Mutations of a minibinder directed at Anaerostipes Cmr5

The binder covers a mostly helical surface on Cmr5, a CRISPR type III-B/RAMP module-associated protein from Anaerostipes. Segments from near both ends of the target chain meet here to form a patch of aromatic and aliphatic side chains, bordered by glutamates and arginines.

Target sequence: MENHFVDLNRRRALDSYHVINYLIEYIEESKDLGNPKVQGSIKSKREQLRTICRKLPVLMRDNGFIITFAFLKGKGTSSIEQKIFEQSMKWISFVFSIPKEADNAFTYIINEVSQKEYMMISREIIKYFVWLKRHAEMEISN

Starting design, a minibinder of 65 residues: SYKWPPLKITKETTEKEVFKHMFKAQRSLREGLREHGASKETRKKYLSQGKEQGTKVIDRWVEIN

The target's patch includes Leu14, Tyr17, Trp131, His135 and Met138. Around it lie the acidic Glu25, Glu28 and Glu139 and the basic Arg10 and Arg134. The binder's first helix crosses the patch, while its second runs past target Arg10, Leu14, His18 and Glu25.

All structures and binding effects described here are computed rather than measured. Each candidate is made from the current lead, initially the starting design, and is compared with it.

(1) The first candidate changes binder phenylalanine 19 to tyrosine and arginine 30 to valine, both in the first helix. Phe19 sits among target Ala13, Leu14, Tyr17, Trp131, His135 and Met138, while Arg30 forms salt bridges with target Glu28 and Glu139. For this variant, the predicted strength of binding shrinks sharply, and the lead is unchanged. No reliable bound arrangement emerges. Burying a hydroxyl and removing a paired charge could both be costly, but their effects cannot be separated here.

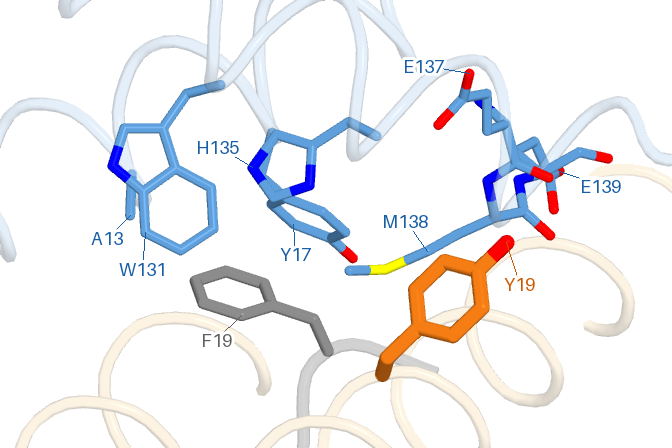
Binder phenylalanine 19 to tyrosine, with the old side chain gray, the new one orange and target residues, including Tyr17, Trp131 and His135, blue. Each close-up shows one of several predicted models, with close polar atoms joined by dashes; the text goes by what most predictions agree on, which may be fewer bonds.

(2) Binder lysine 20 to tryptophan is combined with arginine 27 to asparagine. From the first helix, Lys20 only grazes target Met138, whereas Arg27 pairs with target Glu139. The variant is computationally annotated as strongly affinity-lowering and is set aside. Its placement on the target is uncertain. Short, neutral asparagine cannot reproduce the salt bridge, although the bulky tryptophan may also contribute.

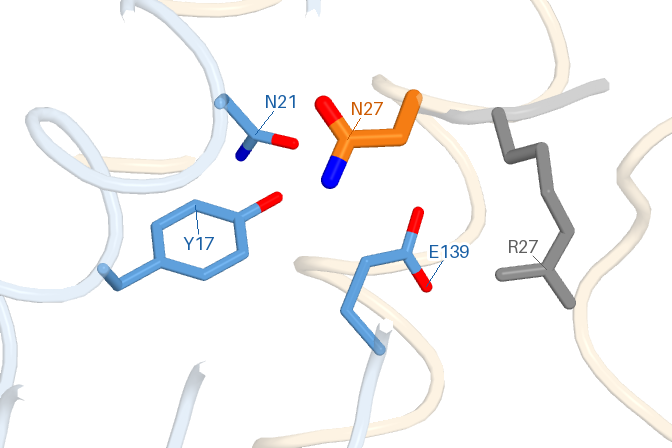
Binder arginine 27 to asparagine, with target Tyr17, Asn21 and Glu139.

(3) The mutation is binder methionine 22 to phenylalanine. Met22, in the first helix, lies against target Tyr17 and shares a backbone hydrogen bond with it. Modelled affinity for the target, with the current lead as reference, decreases greatly, and methionine stays. The new contacts cannot be assigned with confidence. A rigid ring probably crowds target Tyr17 where flexible methionine can bend around it.

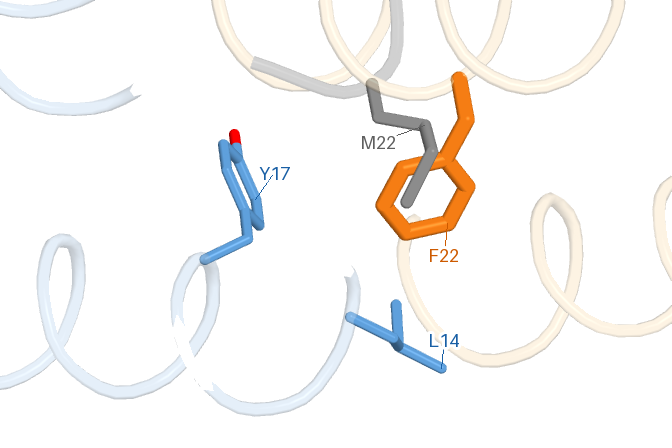
Binder methionine 22 to phenylalanine, beside target Leu14 and Tyr17.

(4) This candidate changes binder glutamate 15 to arginine, early in the first helix, where Glu15 rests on target Trp131. The substitution is predicted to reduce affinity severely and is not kept. The binder has no well-defined position on the target. Charge reversal is a plausible cause, since it would put a positive side chain near target Arg134.

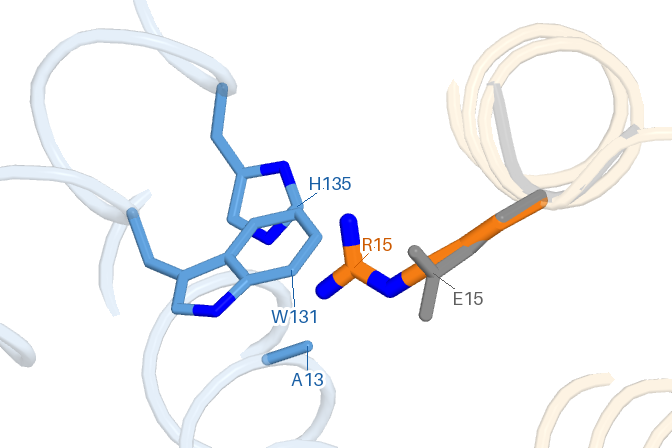
Binder glutamate 15 to arginine, with target Ala13, Trp131 and His135.

(5) Binder arginine 30 to methionine alters the residue that bridges target Glu28 and Glu139. If this mutation were made, binding would be expected to suffer badly, so arginine remains. No dependable complex is obtained. Methionine retains much of arginine's length but none of its charge, which suggests that this acidic border needs a positive partner. The earlier valine variant is consistent with that reading.

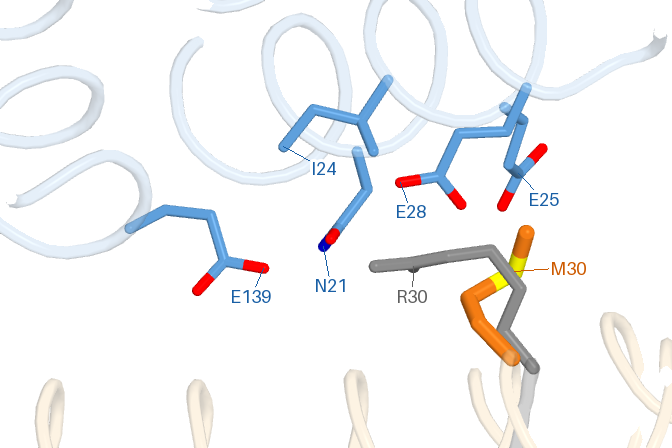
Binder arginine 30 to methionine, near target Glu25, Glu28 and Glu139.

(6) Binder glutamate 15 to tyrosine again replaces the side chain next to target Trp131. For this variant, the computed strength of binding persists at about the same level, and the lead stands. Tyr15 also lies against target Trp131. The position apparently can do without a negative charge, so the arginine result more likely reflects the arrival of a positive one.

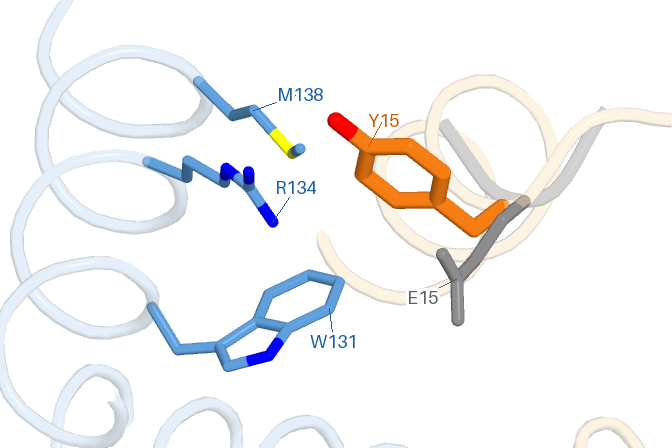
Binder glutamate 15 to tyrosine, with target Trp131, Arg134 and Met138.

(7) The next mutation is binder phenylalanine 23 to leucine. From the middle of the first helix, Phe23 reaches target Tyr17, Ile20 and Asn21 on one side and His135, Met138 and Glu139 on the other. The prediction classes this variant as strongly affinity-lowering, and it is dropped. Its binding geometry is unresolved. Leucine is hydrophobic, but probably lacks the reach and flat face needed to span these target helices.

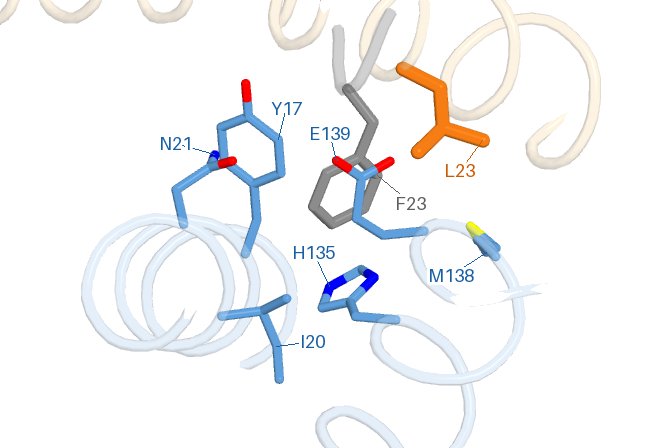
Binder phenylalanine 23 to leucine, among target Tyr17, Ile20, His135 and Met138.

(8) Binder arginine 34 to lysine falls late in the first helix, where Arg34 pairs with target Glu28 and touches target Leu33. Predicted affinity, relative to the current lead, is roughly maintained, and the lead keeps arginine. Lys34 preserves the salt bridge but loses the leucine contact, and binder Glu31 comes close to the similarly charged target Glu28. Either positive side chain seems adequate here.

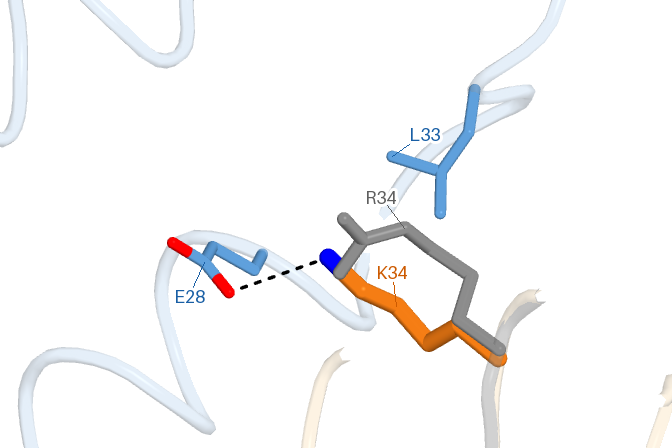
Binder arginine 34 to lysine, beside target Glu28 and Leu33.

(9) In the second helix, binder glycine 54 to serine adds a side chain where there is no consistent target contact. The substitution enhances predicted affinity, and this candidate becomes the current lead. Ser54 forms a hydrogen bond with target His18. Elsewhere, binder Arg30 gains contact with target Glu25, and binder Thr55 loses contact with target Leu14. The new hydrogen bond probably helps, and replacing glycine may also steady the helix.

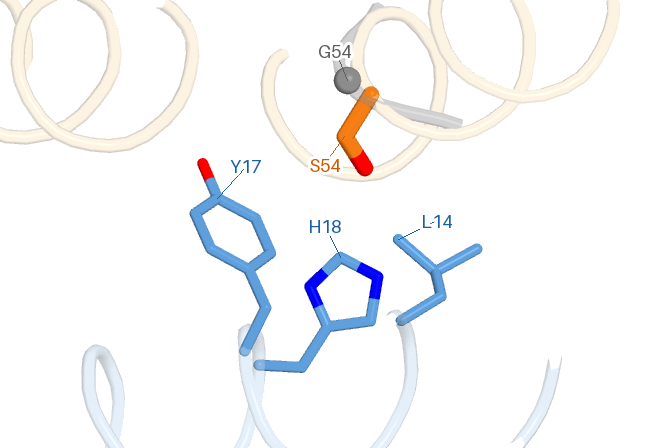
Binder glycine 54 to serine, with target Leu14, Tyr17 and His18.

(10) Binder phenylalanine 23 to leucine recurs, now alongside Ser54. Phe23 still occupies the space between target Tyr17 and Met138 and their neighbours. If the mutation were made in this background, binding would be expected to be heavily compromised, and it is not adopted. Once more the binder cannot be placed reliably. The gain in the second helix apparently does not compensate for losing the ring.

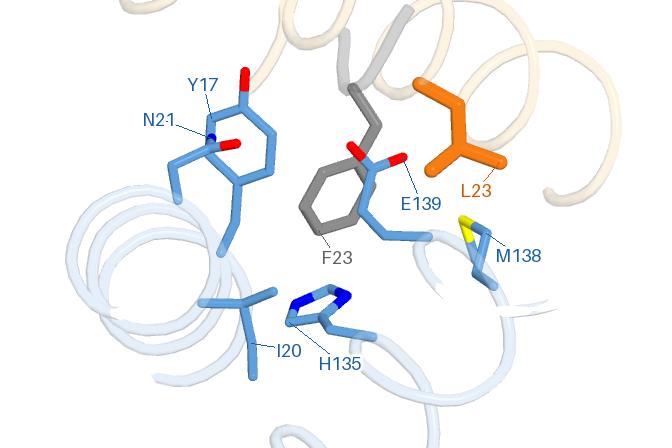
Binder phenylalanine 23 to leucine, with target Tyr17, Asn21, Met138 and Glu139.

(11) This candidate joins binder isoleucine 58 to phenylalanine with aspartate 59 to leucine, both in the second helix. Ile58 just brushes target Leu14, and Asp59 has no lasting contact with the target. For the pair, the modelled strength of binding shrinks drastically, leaving the lead as it is. Without a trustworthy structure, contacts cannot explain the loss, and this candidate alone does not show which mutation is responsible.

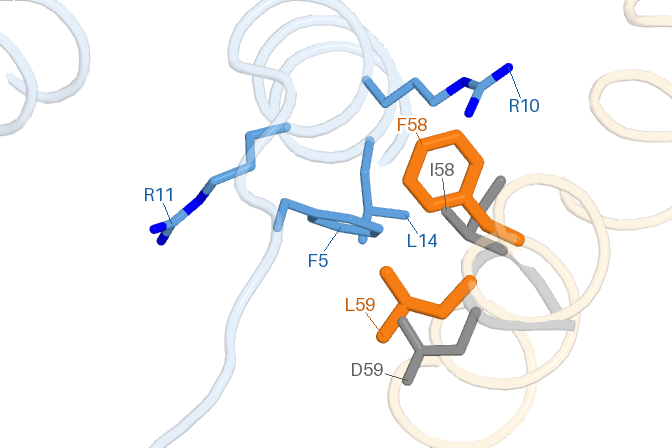
Binder isoleucine 58 to phenylalanine and aspartate 59 to leucine, near target Arg10, Arg11 and Leu14.

(12) Binder methionine 22 to leucine accompanies phenylalanine 23 to arginine. Both original residues lean on target Tyr17, and Phe23 extends across to target His135 and Met138. The variant is annotated by computation as severely affinity-lowering and is discarded. No convincing bound form results. Arginine would bring a charge into largely nonpolar surroundings, and branched leucine may fit less well than methionine, but the share of each is unknown.

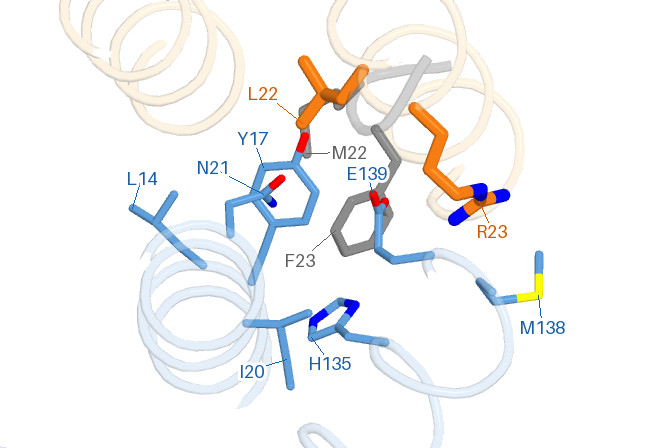
Binder methionine 22 to leucine and phenylalanine 23 to arginine, with target Tyr17, His135 and Met138.

(13) Binder phenylalanine 19 to proline replaces the ring lodged among target Ala13, Tyr17, Trp131 and nearby residues. Computed affinity following this mutation decreases steeply against the current lead, which is retained. The resulting interface is undetermined. Proline would remove most of the aromatic packing and, lacking a backbone amide hydrogen, may also distort the first helix.

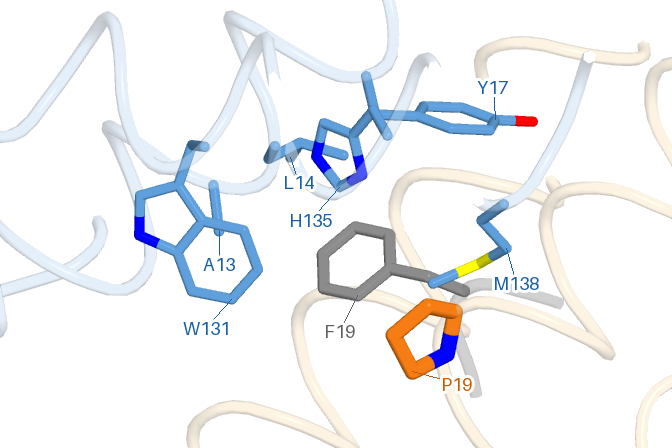
Binder phenylalanine 19 to proline, among target Ala13, Tyr17, Trp131 and His135.

(14) Binder isoleucine 58 to phenylalanine now appears alone, replacing a side chain in marginal contact with target Leu14. The substitution is predicted to enhance affinity and joins Ser54 in the current lead. Phe58 lies against target Arg10 and Leu14, probably covering surface that isoleucine cannot reach. Binder Ser54 now touches target Tyr17, and binder Thr55 takes over the hydrogen bond to target His18. The loss in candidate 11 therefore points to aspartate 59 to leucine, either by itself or in combination with the new ring.

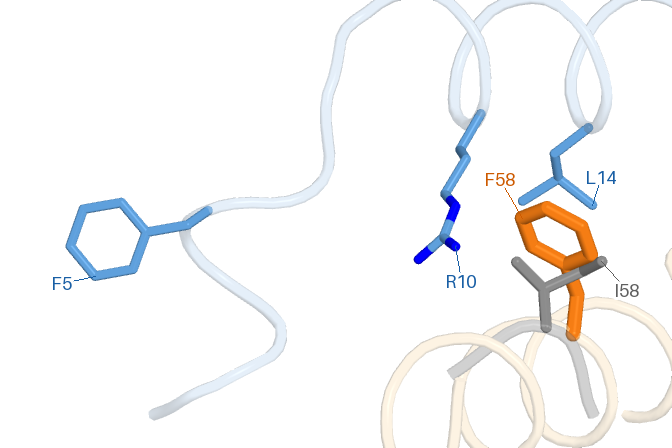
Binder isoleucine 58 to phenylalanine, with target Phe5, Arg10 and Leu14.

(15) The mutations are binder glutamate 15 to leucine and arginine 27 to tyrosine. Glu15 contacts target Trp131, and Arg27 forms a salt bridge with target Glu139. If both were made, binding would be expected to weaken, and neither is carried forward. Leu15 still meets target Trp131, but Tyr27 finds no stable partner. The missing salt bridge is the likelier cause, given that position 15 tolerates uncharged tyrosine, although neither mutation is tested alone.

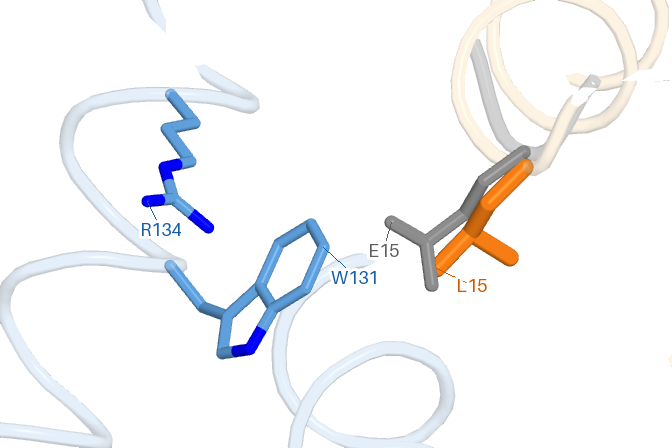
Binder glutamate 15 to leucine, beside target Trp131 and Arg134.

(16) Binder threonine 55 to serine removes a methyl group from a second-helix residue that touches target Leu14 and hydrogen-bonds to target His18. For this variant, the predicted strength of binding persists with little change, and threonine stays. Ser55 keeps the hydrogen bond while giving up the leucine contact, suggesting that the methyl group contributes little.

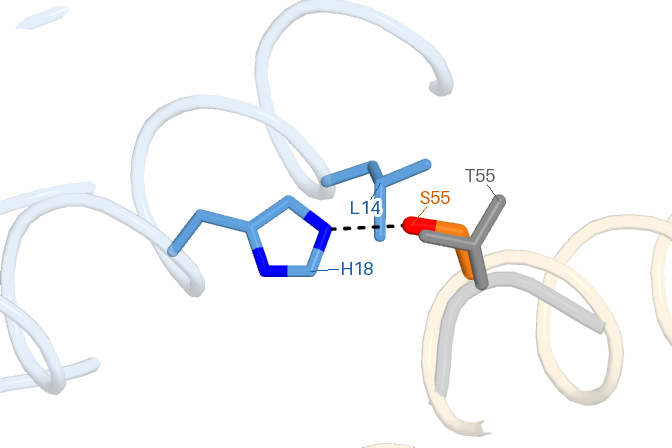
Binder threonine 55 to serine, with target Leu14 and His18.

(17) Binder phenylalanine 19 to glutamine changes the residue enclosed by target Tyr17, Trp131, Met138 and their neighbours. The model classes the variant as strongly affinity-lowering, and the lead is unaltered. No clear binding mode is found. A flexible, polar amide is probably a poor substitute for a nonpolar ring in this pocket. Because glutamine suits helices, the result implies that the side chain itself matters.

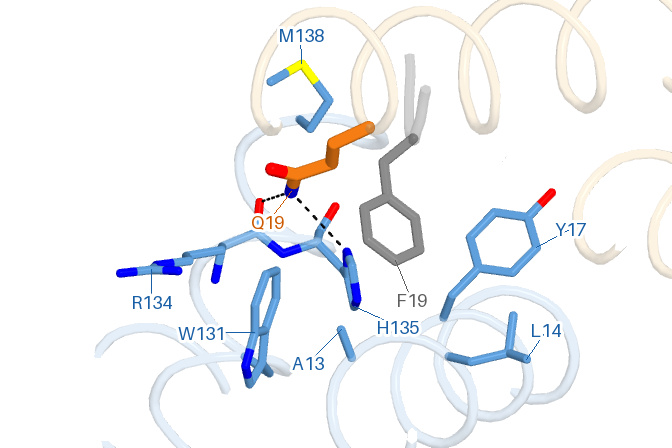
Binder phenylalanine 19 to glutamine, with target Tyr17, Trp131, His135 and Met138.

(18) Binder tryptophan 4 to methionine, in the N-terminal loop, comes with serine 28 to glutamate, in the first helix. Neither original residue is in sustained contact with the target. Predicted affinity, with the current lead as reference, increases greatly, and both mutations enter the lead. Neither new residue engages the target consistently, so contacts do not explain the gain. An effect on the binder's own fold is possible, but cannot be assigned to either mutation.

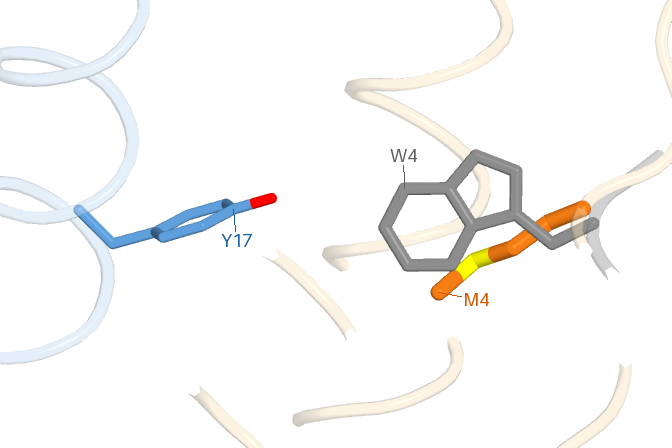
Binder tryptophan 4 to methionine, shown with target Tyr17.

(19) This candidate changes binder phenylalanine 19 to leucine and phenylalanine 23 to leucine. Both rings touch target Tyr17, His135 and Met138, among other residues. The double substitution greatly reduces modelled affinity and is not kept. Leu19 retains only target Trp131 and His135, and Leu23 only target Tyr17 and Met138. Binder Lys51 gains a salt bridge with target Glu25, and binder Arg30 is no longer close to the positive target Arg46. These changes apparently cannot offset the sparser central packing.

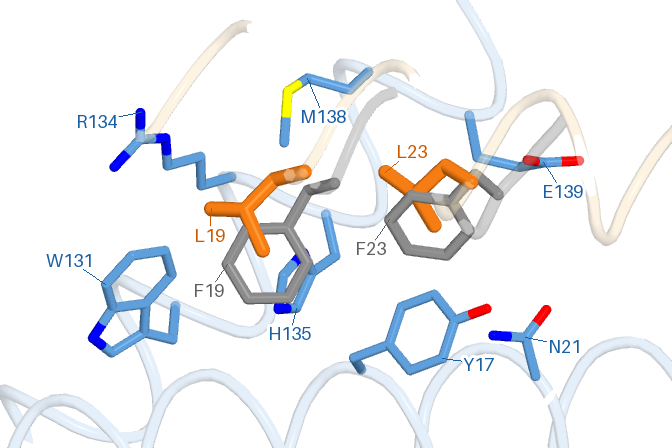
Binder phenylalanine 19 to leucine and phenylalanine 23 to leucine, with target Tyr17, Trp131, His135 and Met138.

The best design overall is candidate 18, which is predicted to bind far better than the starting design. It carries tryptophan 4 to methionine, serine 28 to glutamate, glycine 54 to serine and isoleucine 58 to phenylalanine, and its interface is modelled with confidence.

Final sequence: SYKMPPLKITKETTEKEVFKHMFKAQRELREGLREHGASKETRKKYLSQGKEQSTKVFDRWVEIN

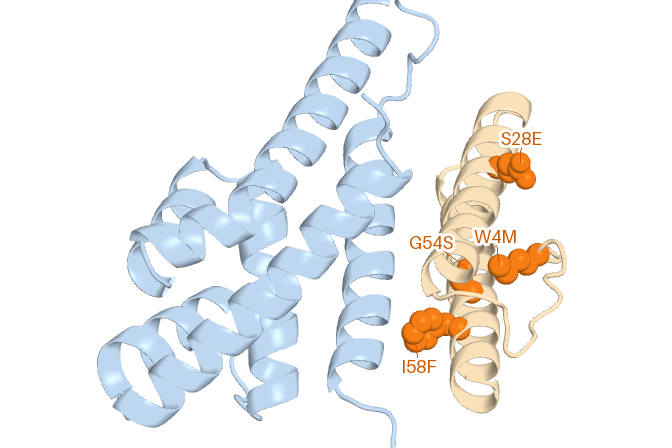
The final complex, with the target pale blue, the binder pale orange and side chains that differ from the start as orange spheres.

Against this target, the predictions favor an interface centred on binder Phe19 and Phe23, whose rings fill the space around target Tyr17, Trp131, His135 and Met138, with flexible binder Met22 alongside. At the acidic border they favor positive side chains: binder Arg30 facing target Glu28 and Glu139, probably binder Arg27 facing target Glu139, and either arginine or lysine at binder position 34. Binder position 15 accepts tyrosine or glutamate, the latter pairing with target Arg134 in the final model.

Along the binder's second helix, the predictions favor small hydroxyl-bearing residues at positions 54 and 55, which in the final model hydrogen-bond to target Tyr17 and His18 respectively, and phenylalanine at 58 against target Arg10 and Leu14. Binder Met4 and Glu28 are favored as a pair, for reasons the interface does not reveal. The binder changes that the predictions argue against are smaller or polar residues at 19 and 23, phenylalanine at 22, arginine at 15, loss of charge at 30 and probably 27, and leucine at 59 alongside Phe58.